# Reading a nanobody's grip on a pectin-enzyme surface

A lysine in a loop of the target is the residue to watch first: the starting nanobody meets it with both an acidic side chain and an aromatic ring. The target is a putative polygalacturonase from *Phytophthora cinnamomi*; enzymes of this family cut pectin, a plant cell-wall polymer.

Target sequence: MGRSCSRVDSLTVSAGITLGLPKTGATIEFVSTSRFSTLEWEGPLVRVSGADLTVKGSGVLDGQGSWYWEQGQSIARPVLFKLKNVISSMVSGFTTEKMPFRTSSIVTSKDMMLRGLTIDNRTGNGISKNTDSFDLTKNAHVTITGNKIYNQDDYLAMQSSANTNPTQISRVYK

Starting nanobody sequence: QVQLVESGGGLVQAGGSLRLSCAASGSIASAYMMGWYRQAPGKQRELVAAILNDGYIQYADSVKGRFTLSRDNAKNTVYLQMNSLKPEDTAVYYCNVFSDDDYWGQGTQVTVSS

Modelled complex:
């Protein structure tokens, strides 16, 4: 009956495998570095769905973007982080590095808080193309605030579609 | 556009039961989420129970085993059966249907006296 709690220490996720987080009122904590093996596919590398979730930590999710960036936009690049049908949940604290695709995705979700995240794509060293932060589609009351975003492109976090009502305030660093 | 009309609230003694109903003016079969929130005076609105788009039902820990969420798609209605009510369940209860937009009822008061 109680809340499920999981700590993700160090993890290497095999190519073509999505790390799926549970759908029930759970706490997942990333406390070290997790790496996602490379493959030309759409991803996502991490999928979150469900309600009353807390996804947090001080660890790092490493998408190994350099392998993808060197090949330009002609190959499929997996979305690192996809939140779909996520209700009344919080995502906070940890770092994502080297995102293969330009955005992480938040779709058909509501009452979400994403805060205190670090999104760091600086290691692209001038070879990265079109790395952004978030793509939002058909959401309600999604707040993205207090995050640190280090992108290689001139443009930063992407927000909203016609059906989305998010609130976003994040700082962008170069 | 969907309108939501709540009913079934009221005053009840601790240990009693109430059944909340939420009638929707349109189909709820394709909603991403439907359920109930509540807000007590001086507190933030909180999720009580939700049916997700795959049929899974999530309950707040404080109501598990006492509350049952259900729906009737033919009647476009969402129900919350509340048993073994406690004074701490006192709140305004809001129906919520999240589909092409985020639809909310106007709220129905539930008061549980000790």
């Amino acid at each position: 009956m109680g809340r499920s709690c999981s700590r993700v220490d160090s993890l290497t996720v095999s190519a073509g495998i999505t790390l799926g987080l549970p759908k029930t009122g759970a706490t997942i904590e990333f406390v070290s570095t997790s790496r996602f093996s490379t493959l030309e596919w759409e991803g996502p590398l991490v999928r979150v769905s469900g309600a009353d979730l807390t996804v947090k930590g001080s660890g790092v999710l490493d998408g190994q973007g350099s392998w993808y960036w060197e090949q330009g936009q002609s190959i499929a690049r997996p979305v690192l982080f996809k939140l779909k049908n996520v209700i009344s949940s919080m995502v906070s604290g940890f770092t994502t590095e080297k995102m293969p695709f330009r955005t992480s995705s938040i779709v058909t979700s509501k009452d979400m808080m994403l805060r205190g995240l670090t999104i760091d794509n600086r290691t692209g060293n001038g070879i990265s193309k079109n790395t952004d932060s978030f793509d939002l589609t058909k959401n309600a009351h999604v707040t993205i605030t207090g995050n640190k975003i280090y992108n290689q492109d001139d443009y930063l976090a992407m927000q909203s579609s016609a059906n989305t009502n998010p609130t976003q305030i994040s700082r962008v660093y170069k | 556009q969907v309108q939501l009309v709540e009913s079934g609230g009221g005053l009840v003694q601790a240990g009693g039961s109430l059944r909340l109903s939420c009638a929707a003016s349109g189909s709820i079969a394709s909603a991403y989420m439907m359920g109930w929130y509540r807000q007590a005076p001086g507190k933030q609105r909180e999720l009580v129970a939700a049916i997700l788009n795959d049929g899974y039902i999530q309950y707040a820990d404080s109501v598990k085993g006492r509350f049952t969420l259900s729906r009737d798609n033919a009647k476009n209605t969402v129900y919350l059966q509340m048993n073994s009510l406690k004074p701490e369940d006192t709140a305004v209860y809001y129906c919520n249907v999240f589909s092409d937009d985020d639809y909310w009822g106007q709220g129905t008061q539930v008061t549980v006296s000790s």

Nothing here has been tested for binding; the structures and the effects alike are computed by a structure prediction model. Numbering is sequential along each chain.

That lysine is the target's K110. In the starting model, the nanobody's D102 (CDR3) forms a salt bridge with it, and F98 (CDR3) packs across it and the target's T108, S109, N139 and A140. CDR2 covers another patch: L52 on G50, Y56 on T24, and Q58 on A51 and G25, while D54 pairs with K23. From CDR1, Y32 meets T108 and M33 meets I87.

Each step below changes the parent, the best design so far. Try guessing each outcome from the heading.

## Step 1: M33→I + L52→H

If M33→I + L52→H were made, binding to the target would probably be compromised. The parent stays as it is. In it, M33 packs on the target's I87 and L52 on G50. The model finds no reliable placement for either new side chain. Histidine is more polar than leucine, which may suit this packing spot less, but the pair can't be separated.

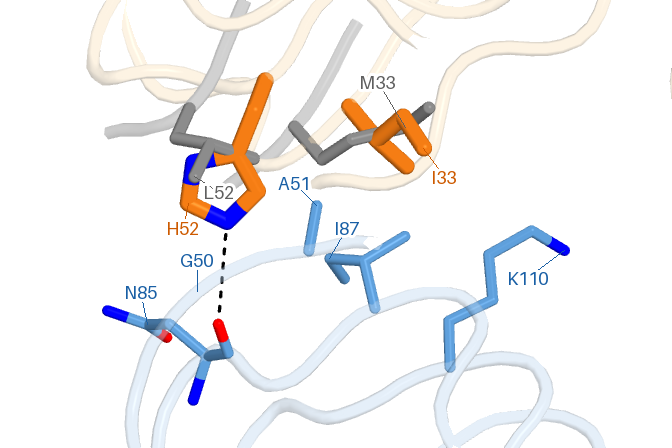
The nanobody's L52→H and M33→I near the target's G50, A51, N85, I87 and K110, with the old side chains gray, the new ones orange and the target's residues blue. Only one of the repeated predictions is pictured each time, with dashes for its possible hydrogen bonds; a bond that most other predictions lack is treated as absent in the text.

## Step 2: Q58→N

So here's the deal with the Q58→N variant: it is predicted to bind the target better, and it becomes the parent. In CDR2, Q58 packs on the target's A51 and hydrogen-bonds to the backbone of G25. N58 gives up that bond but packs on both T24 and A51. Packing on this pair may be worth more here than the lost bond.

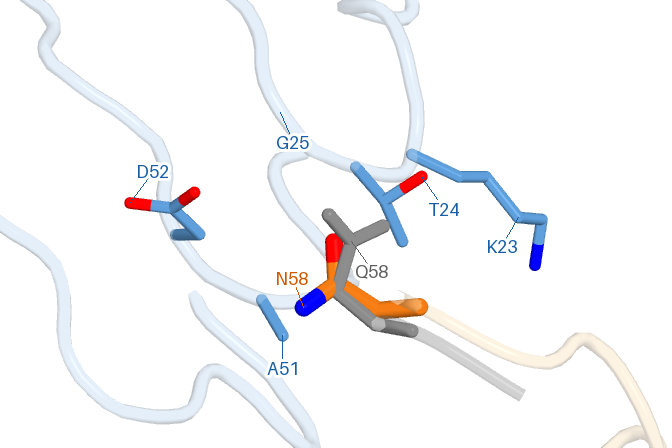
The nanobody's Q58→N beside the target's K23, T24, G25, A51 and D52.

## Step 3: M33→I + D102→Q

Once M33→I + D102→Q is in the sequence, predicted affinity will be much lower, so the parent keeps its place. D102 holds a salt bridge with the target's K110 and packs on A140. Glutamine is similar in size to aspartate but carries no charge, so it can't form that salt bridge, a likely part of the loss. Neither new contact is modelled with confidence, and M33→I may contribute too.

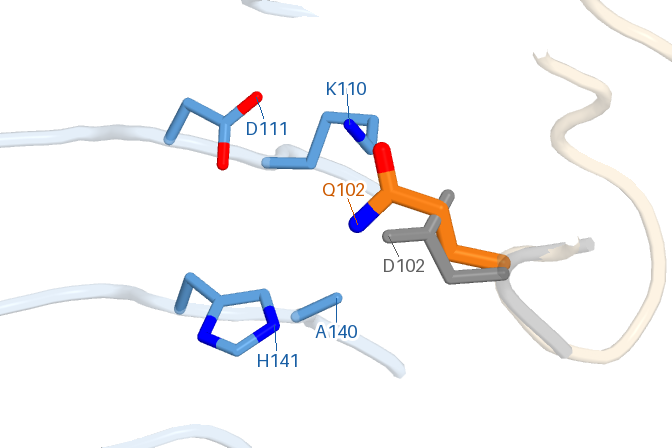
The nanobody's D102→Q, laid onto the earlier design's pose, near the target's K110, D111, A140 and H141.

## Step 4: D54→E + N96→E

If D54→E + N96→E were made, binding would probably be badly compromised; the parent is kept. D54 in CDR2 pairs with the target's K23, and N96 in CDR3 only grazes K110. Both new residues are acidic and could in principle face those lysines, yet the model settles on no clear arrangement. The contacts don't explain the result.

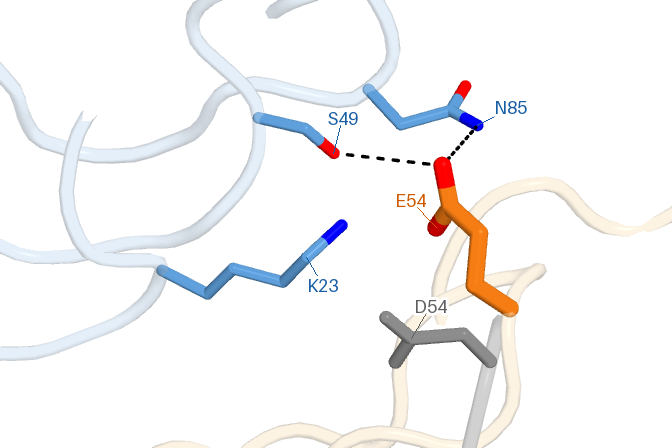
The nanobody's D54→E near the target's K23, S49 and N85.

## Step 5: L52→F + N96→Q

So here's the deal with L52→F + N96→Q: it is predicted to bind far worse, and the parent stands. L52 packs on the target's G50, while N96 makes only slight contact with K110. Phenylalanine is bulkier than leucine and may be hard to fit, but the variant's contacts are unresolved and the two changes come together.

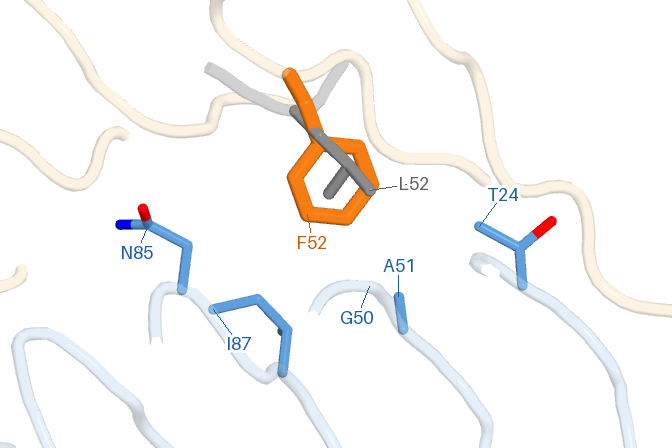
The nanobody's L52→F, laid onto the earlier design's pose, near the target's T24, G50, A51, N85 and I87.

## Step 6: Y32→R

Once Y32→R is in place, predicted affinity will be much lower, and the parent is unchanged. Y32, in CDR1, packs on the target's T108. Arginine replaces an aromatic ring with a positively charged chain, and no dependable contact is modelled for it. Since this is the only change, the loss belongs to it; the missing ring is a plausible reason.

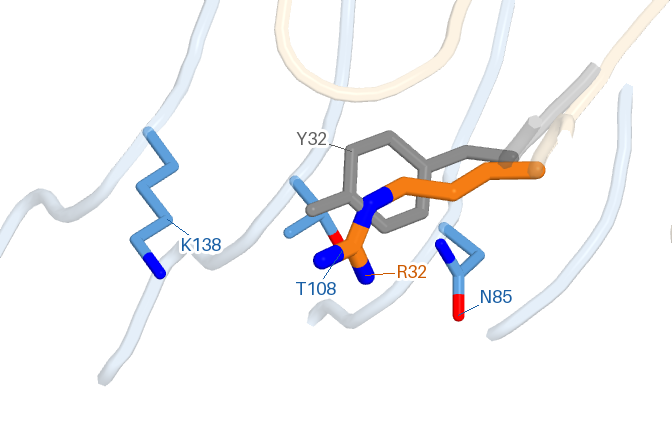
The nanobody's Y32→R, laid onto the earlier design's pose, near the target's N85, T108 and K138.

## Step 7: L52→M + D54→L

If L52→M + D54→L were made, binding would probably be compromised, so the parent remains. M52 actually packs more widely than L52, reaching the target's A51 and I87 as well as G50. L54, though, has no charge to pair with K23 and makes only passing contact. Elsewhere, the nanobody's L47 packs on S88, but its D61 comes close to the target's like-charged D52. The lost charge pairing may outweigh the extra packing.

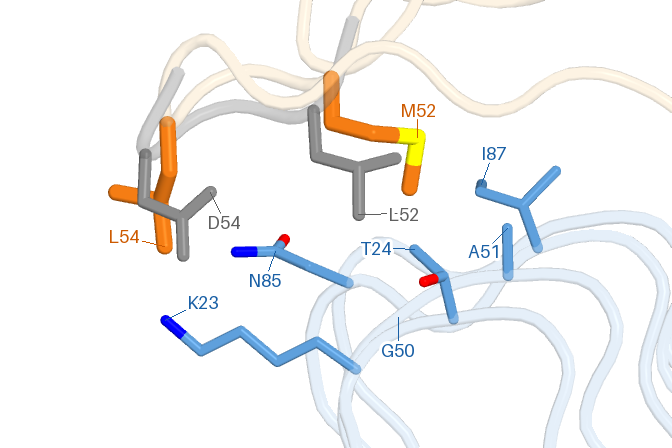
The nanobody's L52→M and D54→L near the target's K23, T24, G50, A51, N85 and I87.

## Step 8: N58→M + F98→M

So here's the deal with N58→M + F98→M: predicted binding is worse, and the parent holds. M58 keeps A51 but loses T24. M98 keeps the target's T108 and K110 but loses S109, N139 and A140. The whole pose shifts: Y32 trades packing on T108 for a hydrogen bond to its backbone and packs on N85, L52 reaches A51, and D54 loses K23. Flexible methionine may cover the CDR3 site less well than a flat ring.

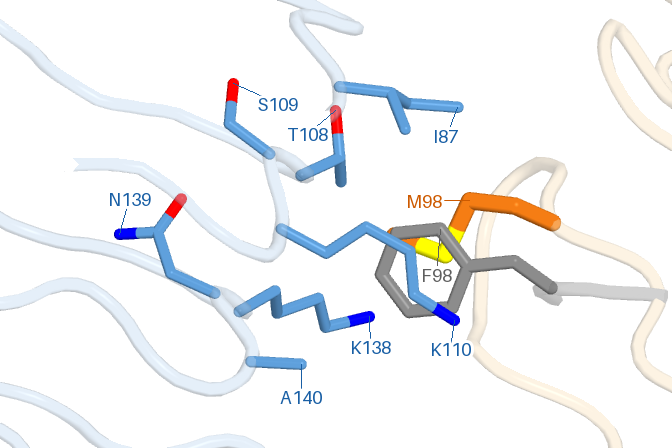
The nanobody's F98→M near the target's I87, T108, S109, K110, K138, N139 and A140.

## Step 9: Y56→Q + N58→F

Once Y56→Q + N58→F is in the sequence, predicted affinity will be higher, and both changes carry forward. Q56 gives up the packing and hydrogen bond that Y56 makes with the target's T24. F58 packs on T24, A51 and now D52. L52 also reaches A51, and N96 hydrogen-bonds to K110. The larger surface of F58 may more than repay what position 56 loses, though the pair isn't tested separately.

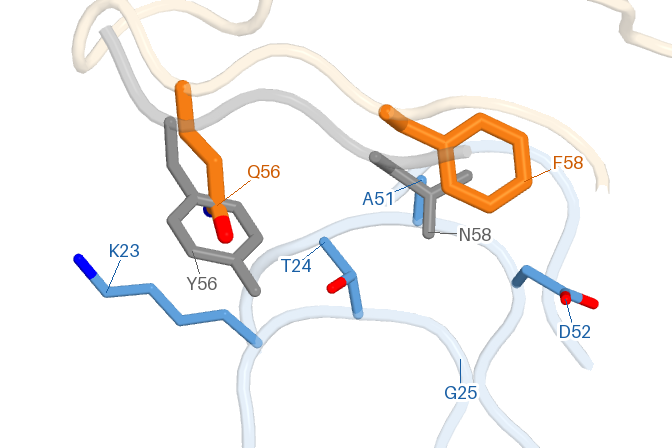
The nanobody's N58→F and Y56→Q near the target's K23, T24, G25, A51 and D52.

## Step 10: N96→D + D100→G

If N96→D + D100→G were made, binding would probably be compromised; the parent stays. D96 turns the hydrogen bond with the target's K110 into a salt bridge. G100 shifts from slight contact with N163 to slight contact with K138 and N139. Meanwhile L52 loses A51 and D102 loses its packing on A140. That lost packing may cost more than the new charge pair gives.

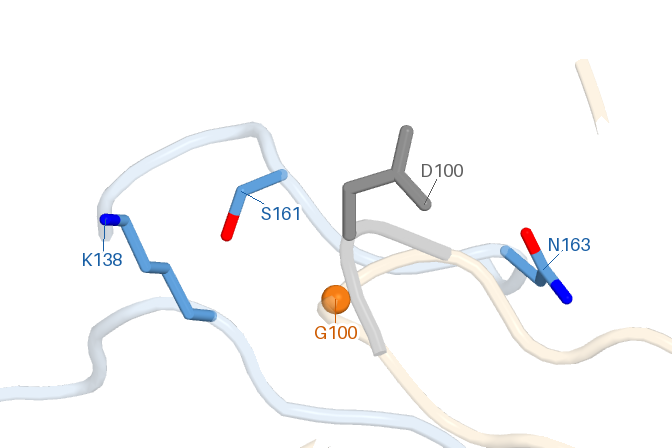
The nanobody's D100→G near the target's K138, S161 and N163.

## Step 11: F58→Q + D102→R

So here's the deal with F58→Q + D102→R: it is predicted to bind far worse, and the parent is retained. F58 packs on the target's T24, A51 and D52, and D102 pairs with K110. Arginine puts a positive charge where the lysine had a negative partner, so repulsion is a likely contributor. Losing the ring at 58 may matter too; the variant's contacts are not resolved.

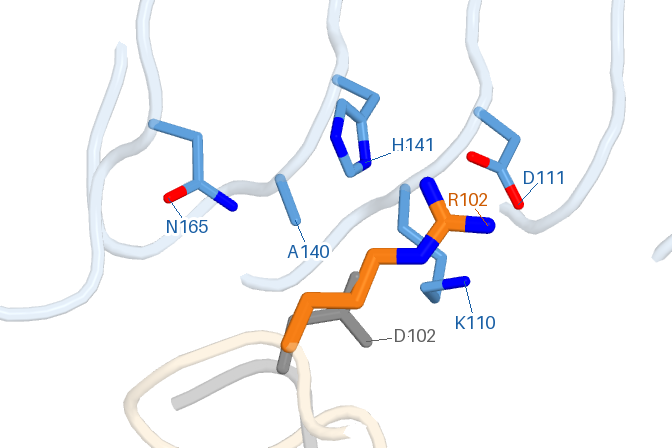
The nanobody's D102→R, laid onto the earlier design's pose, near the target's K110, D111, A140, H141 and N165.

## Step 12: F98→Y

Once F98→Y is made, predicted affinity will be lower, and the parent is kept. Y98 still packs on the target's K110, N139 and A140 and gains hydrogen bonds to the backbone of K138 and A140. It loses T108 and S109, however, and L52 loses A51. With no other change involved, the added hydroxyl seems to cost more in packing than its new bonds return.

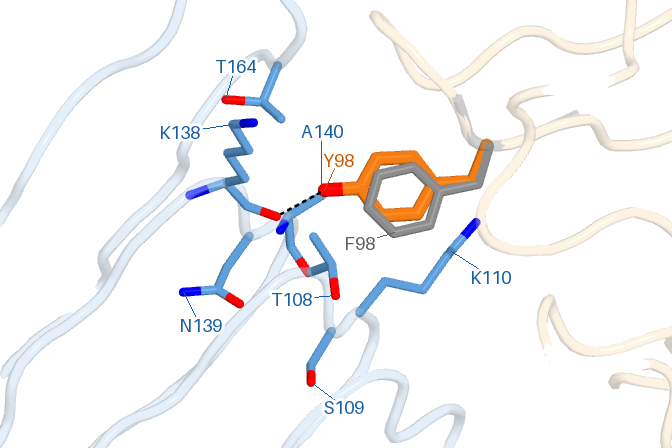
The nanobody's F98→Y near the target's T108, S109, K110, K138, N139, A140 and T164.

## Step 13: F58→Y + S99→Y

If F58→Y + S99→Y were made, binding would probably be about the same, so neither change is carried forward. Y58 keeps all of F58's packing and adds a hydrogen bond to the target's D52. Y99 has no lasting contact, where S99 only brushed N163, and L52 loses A51. The gain and the loss may roughly cancel.

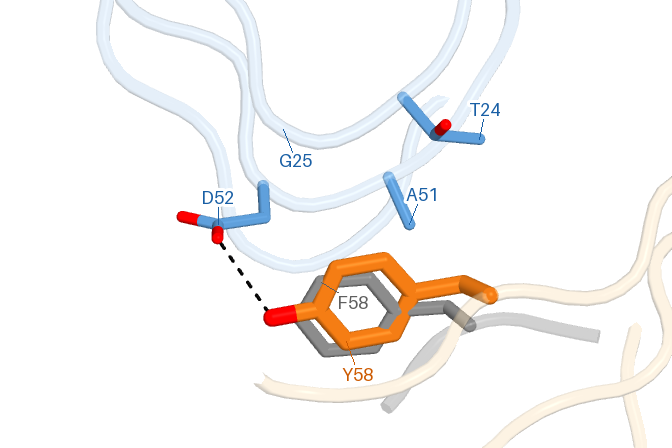
The nanobody's F58→Y near the target's T24, G25, A51 and D52.

## Step 14: F98→P + D101→T

So here's the deal with F98→P + D101→T: predicted binding is far worse, and the parent stays. P98 packs only on the target's K110, and T101 loses D101's faint contact with N163. The hydrogen bonds from Y37 and N96 to K110 disappear, as does L52's contact with A51. Y32 gains S109 and Y37 packs on K110 instead. Proline lacks the aromatic surface of phenylalanine, which probably contributes.

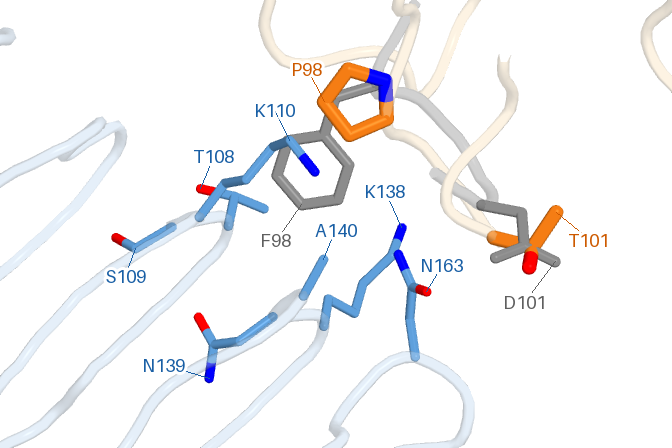
The nanobody's F98→P and D101→T near the target's T108, S109, K110, K138, N139, A140 and N163.

## Step 15: Y32→W

Once Y32→W is in the sequence, predicted affinity will be nearly unchanged, and the parent keeps its tyrosine. W32 packs on the target's T108, as Y32 does, and adds K138; D101 gains a hydrogen bond to N163. One aromatic residue seems able to stand in for another here, though the extra contacts bring no predicted benefit.

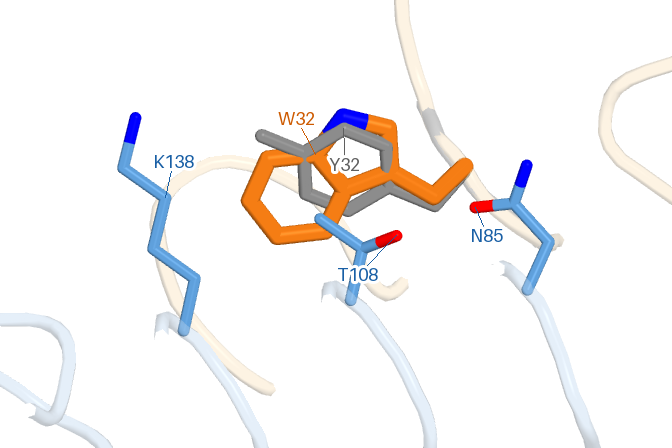
The nanobody's Y32→W near the target's N85, T108 and K138.

## Step 16: F58→Y + D101→G

If F58→Y + D101→G were made, binding would probably be improved, and both changes enter the parent. Y58 again keeps T24, A51 and D52 and adds the hydrogen bond to D52. G101 loses only a marginal contact with N163. The tyrosine's polar group may help beside the acidic D52, but F58→Y made no clear difference alongside S99→Y, so the credit stays shared.

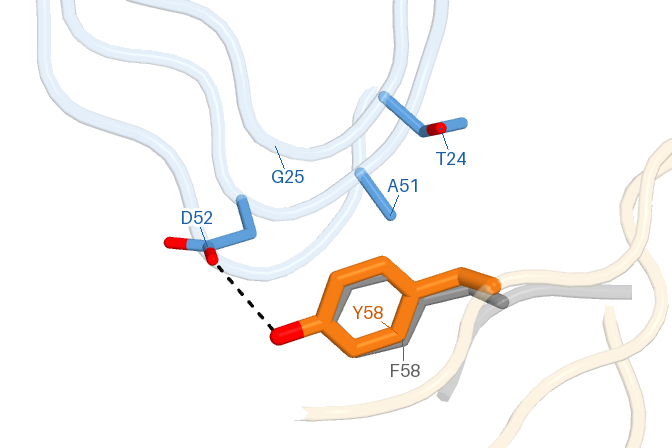
The nanobody's F58→Y near the target's T24, G25, A51 and D52.

## Step 17: Y58→W + F98→L

So here's the deal with Y58→W + F98→L: it is predicted to bind far worse, leaving the parent in place. W58 retains the packing on T24, A51 and D52 but not the hydrogen bond to D52. L98 makes only light contact across the CDR3 site. Y37 swaps its hydrogen bond to K110 for packing, and N53 loses its bond to N85. Leucine's lack of an aromatic ring is a likely factor.

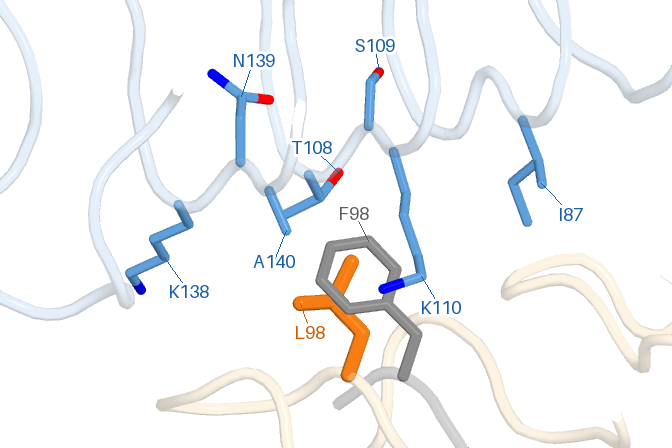
The nanobody's F98→L near the target's I87, T108, S109, K110, K138, N139 and A140.

## Step 18: L52→S + F98→L

Once L52→S + F98→L is in the sequence, predicted affinity will be much lower, and the parent stands. S52 leaves the target's G50 and A51 for N85, and L98 again touches its neighbors only lightly. Y32 gains K138, M33 gains N85 and L47 gains I87, while Y37 loses its hydrogen bond to K110 and N53 its packing on N85. Small, polar serine offers less apolar surface than leucine, which may add to the loss at 98.

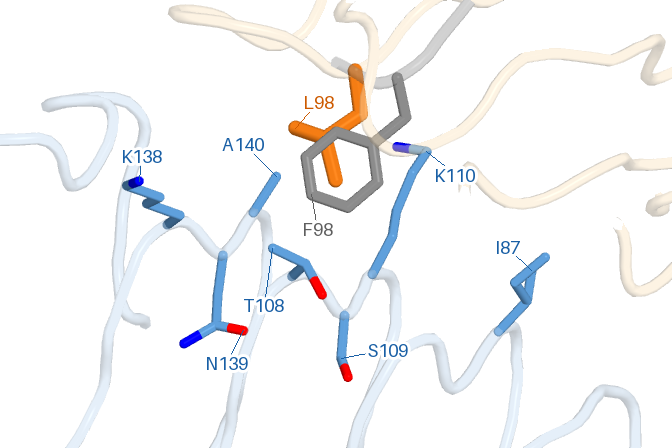
The nanobody's F98→L near the target's I87, T108, S109, K110, K138, N139 and A140.

## The design that comes out on top

The best design is the one from step 16, carrying Y56→Q, Q58→Y and D101→G relative to the start. Its predicted binding is far better than the starting design's, with moderate confidence in the modelled interface.

Final nanobody sequence: QVQLVESGGGLVQAGGSLRLSCAASGSIASAYMMGWYRQAPGKQRELVAAILNDGQIYYADSVKGRFTLSRDNAKNTVYLQMNSLKPEDTAVYYCNVFSDGDYWGQGTQVTVSS

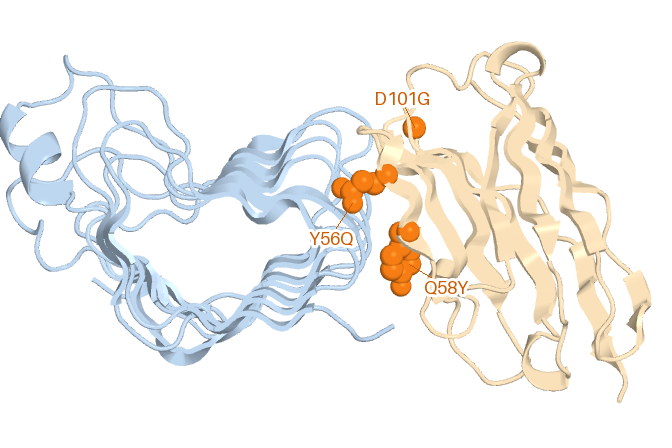
The whole final complex, with the target pale blue, the binder pale orange and the side chains that differ from the start shown as orange spheres.

## What this target wants from a binder

The predictions favor a phenylalanine at nanobody position 98, spread over the target's T108, S109, K110, N139 and A140. Tyrosine alone is predicted to weaken binding there, and every variant carrying methionine, proline or leucine also does worse, though always with a second change.

At position 58, they favor an aromatic residue that packs on T24, A51 and D52, with tyrosine also bonding to D52. Tryptophan remains unsettled, since it was tried only with F98→L. At position 32, they favor an aromatic ring against T108, tyrosine or tryptophan alike, and disfavor arginine.

Keeping an acid at 102 to face K110 looks sensible, as both variants without it fare far worse, but each has a partner change. The same caution applies to leucine at 52 and aspartate at 54: no variant there improves on them, and none isolates them. Finally, extra charge or extra contacts are not enough by themselves: N96→D gains a salt bridge with K110 in a variant that is still predicted to bind worse.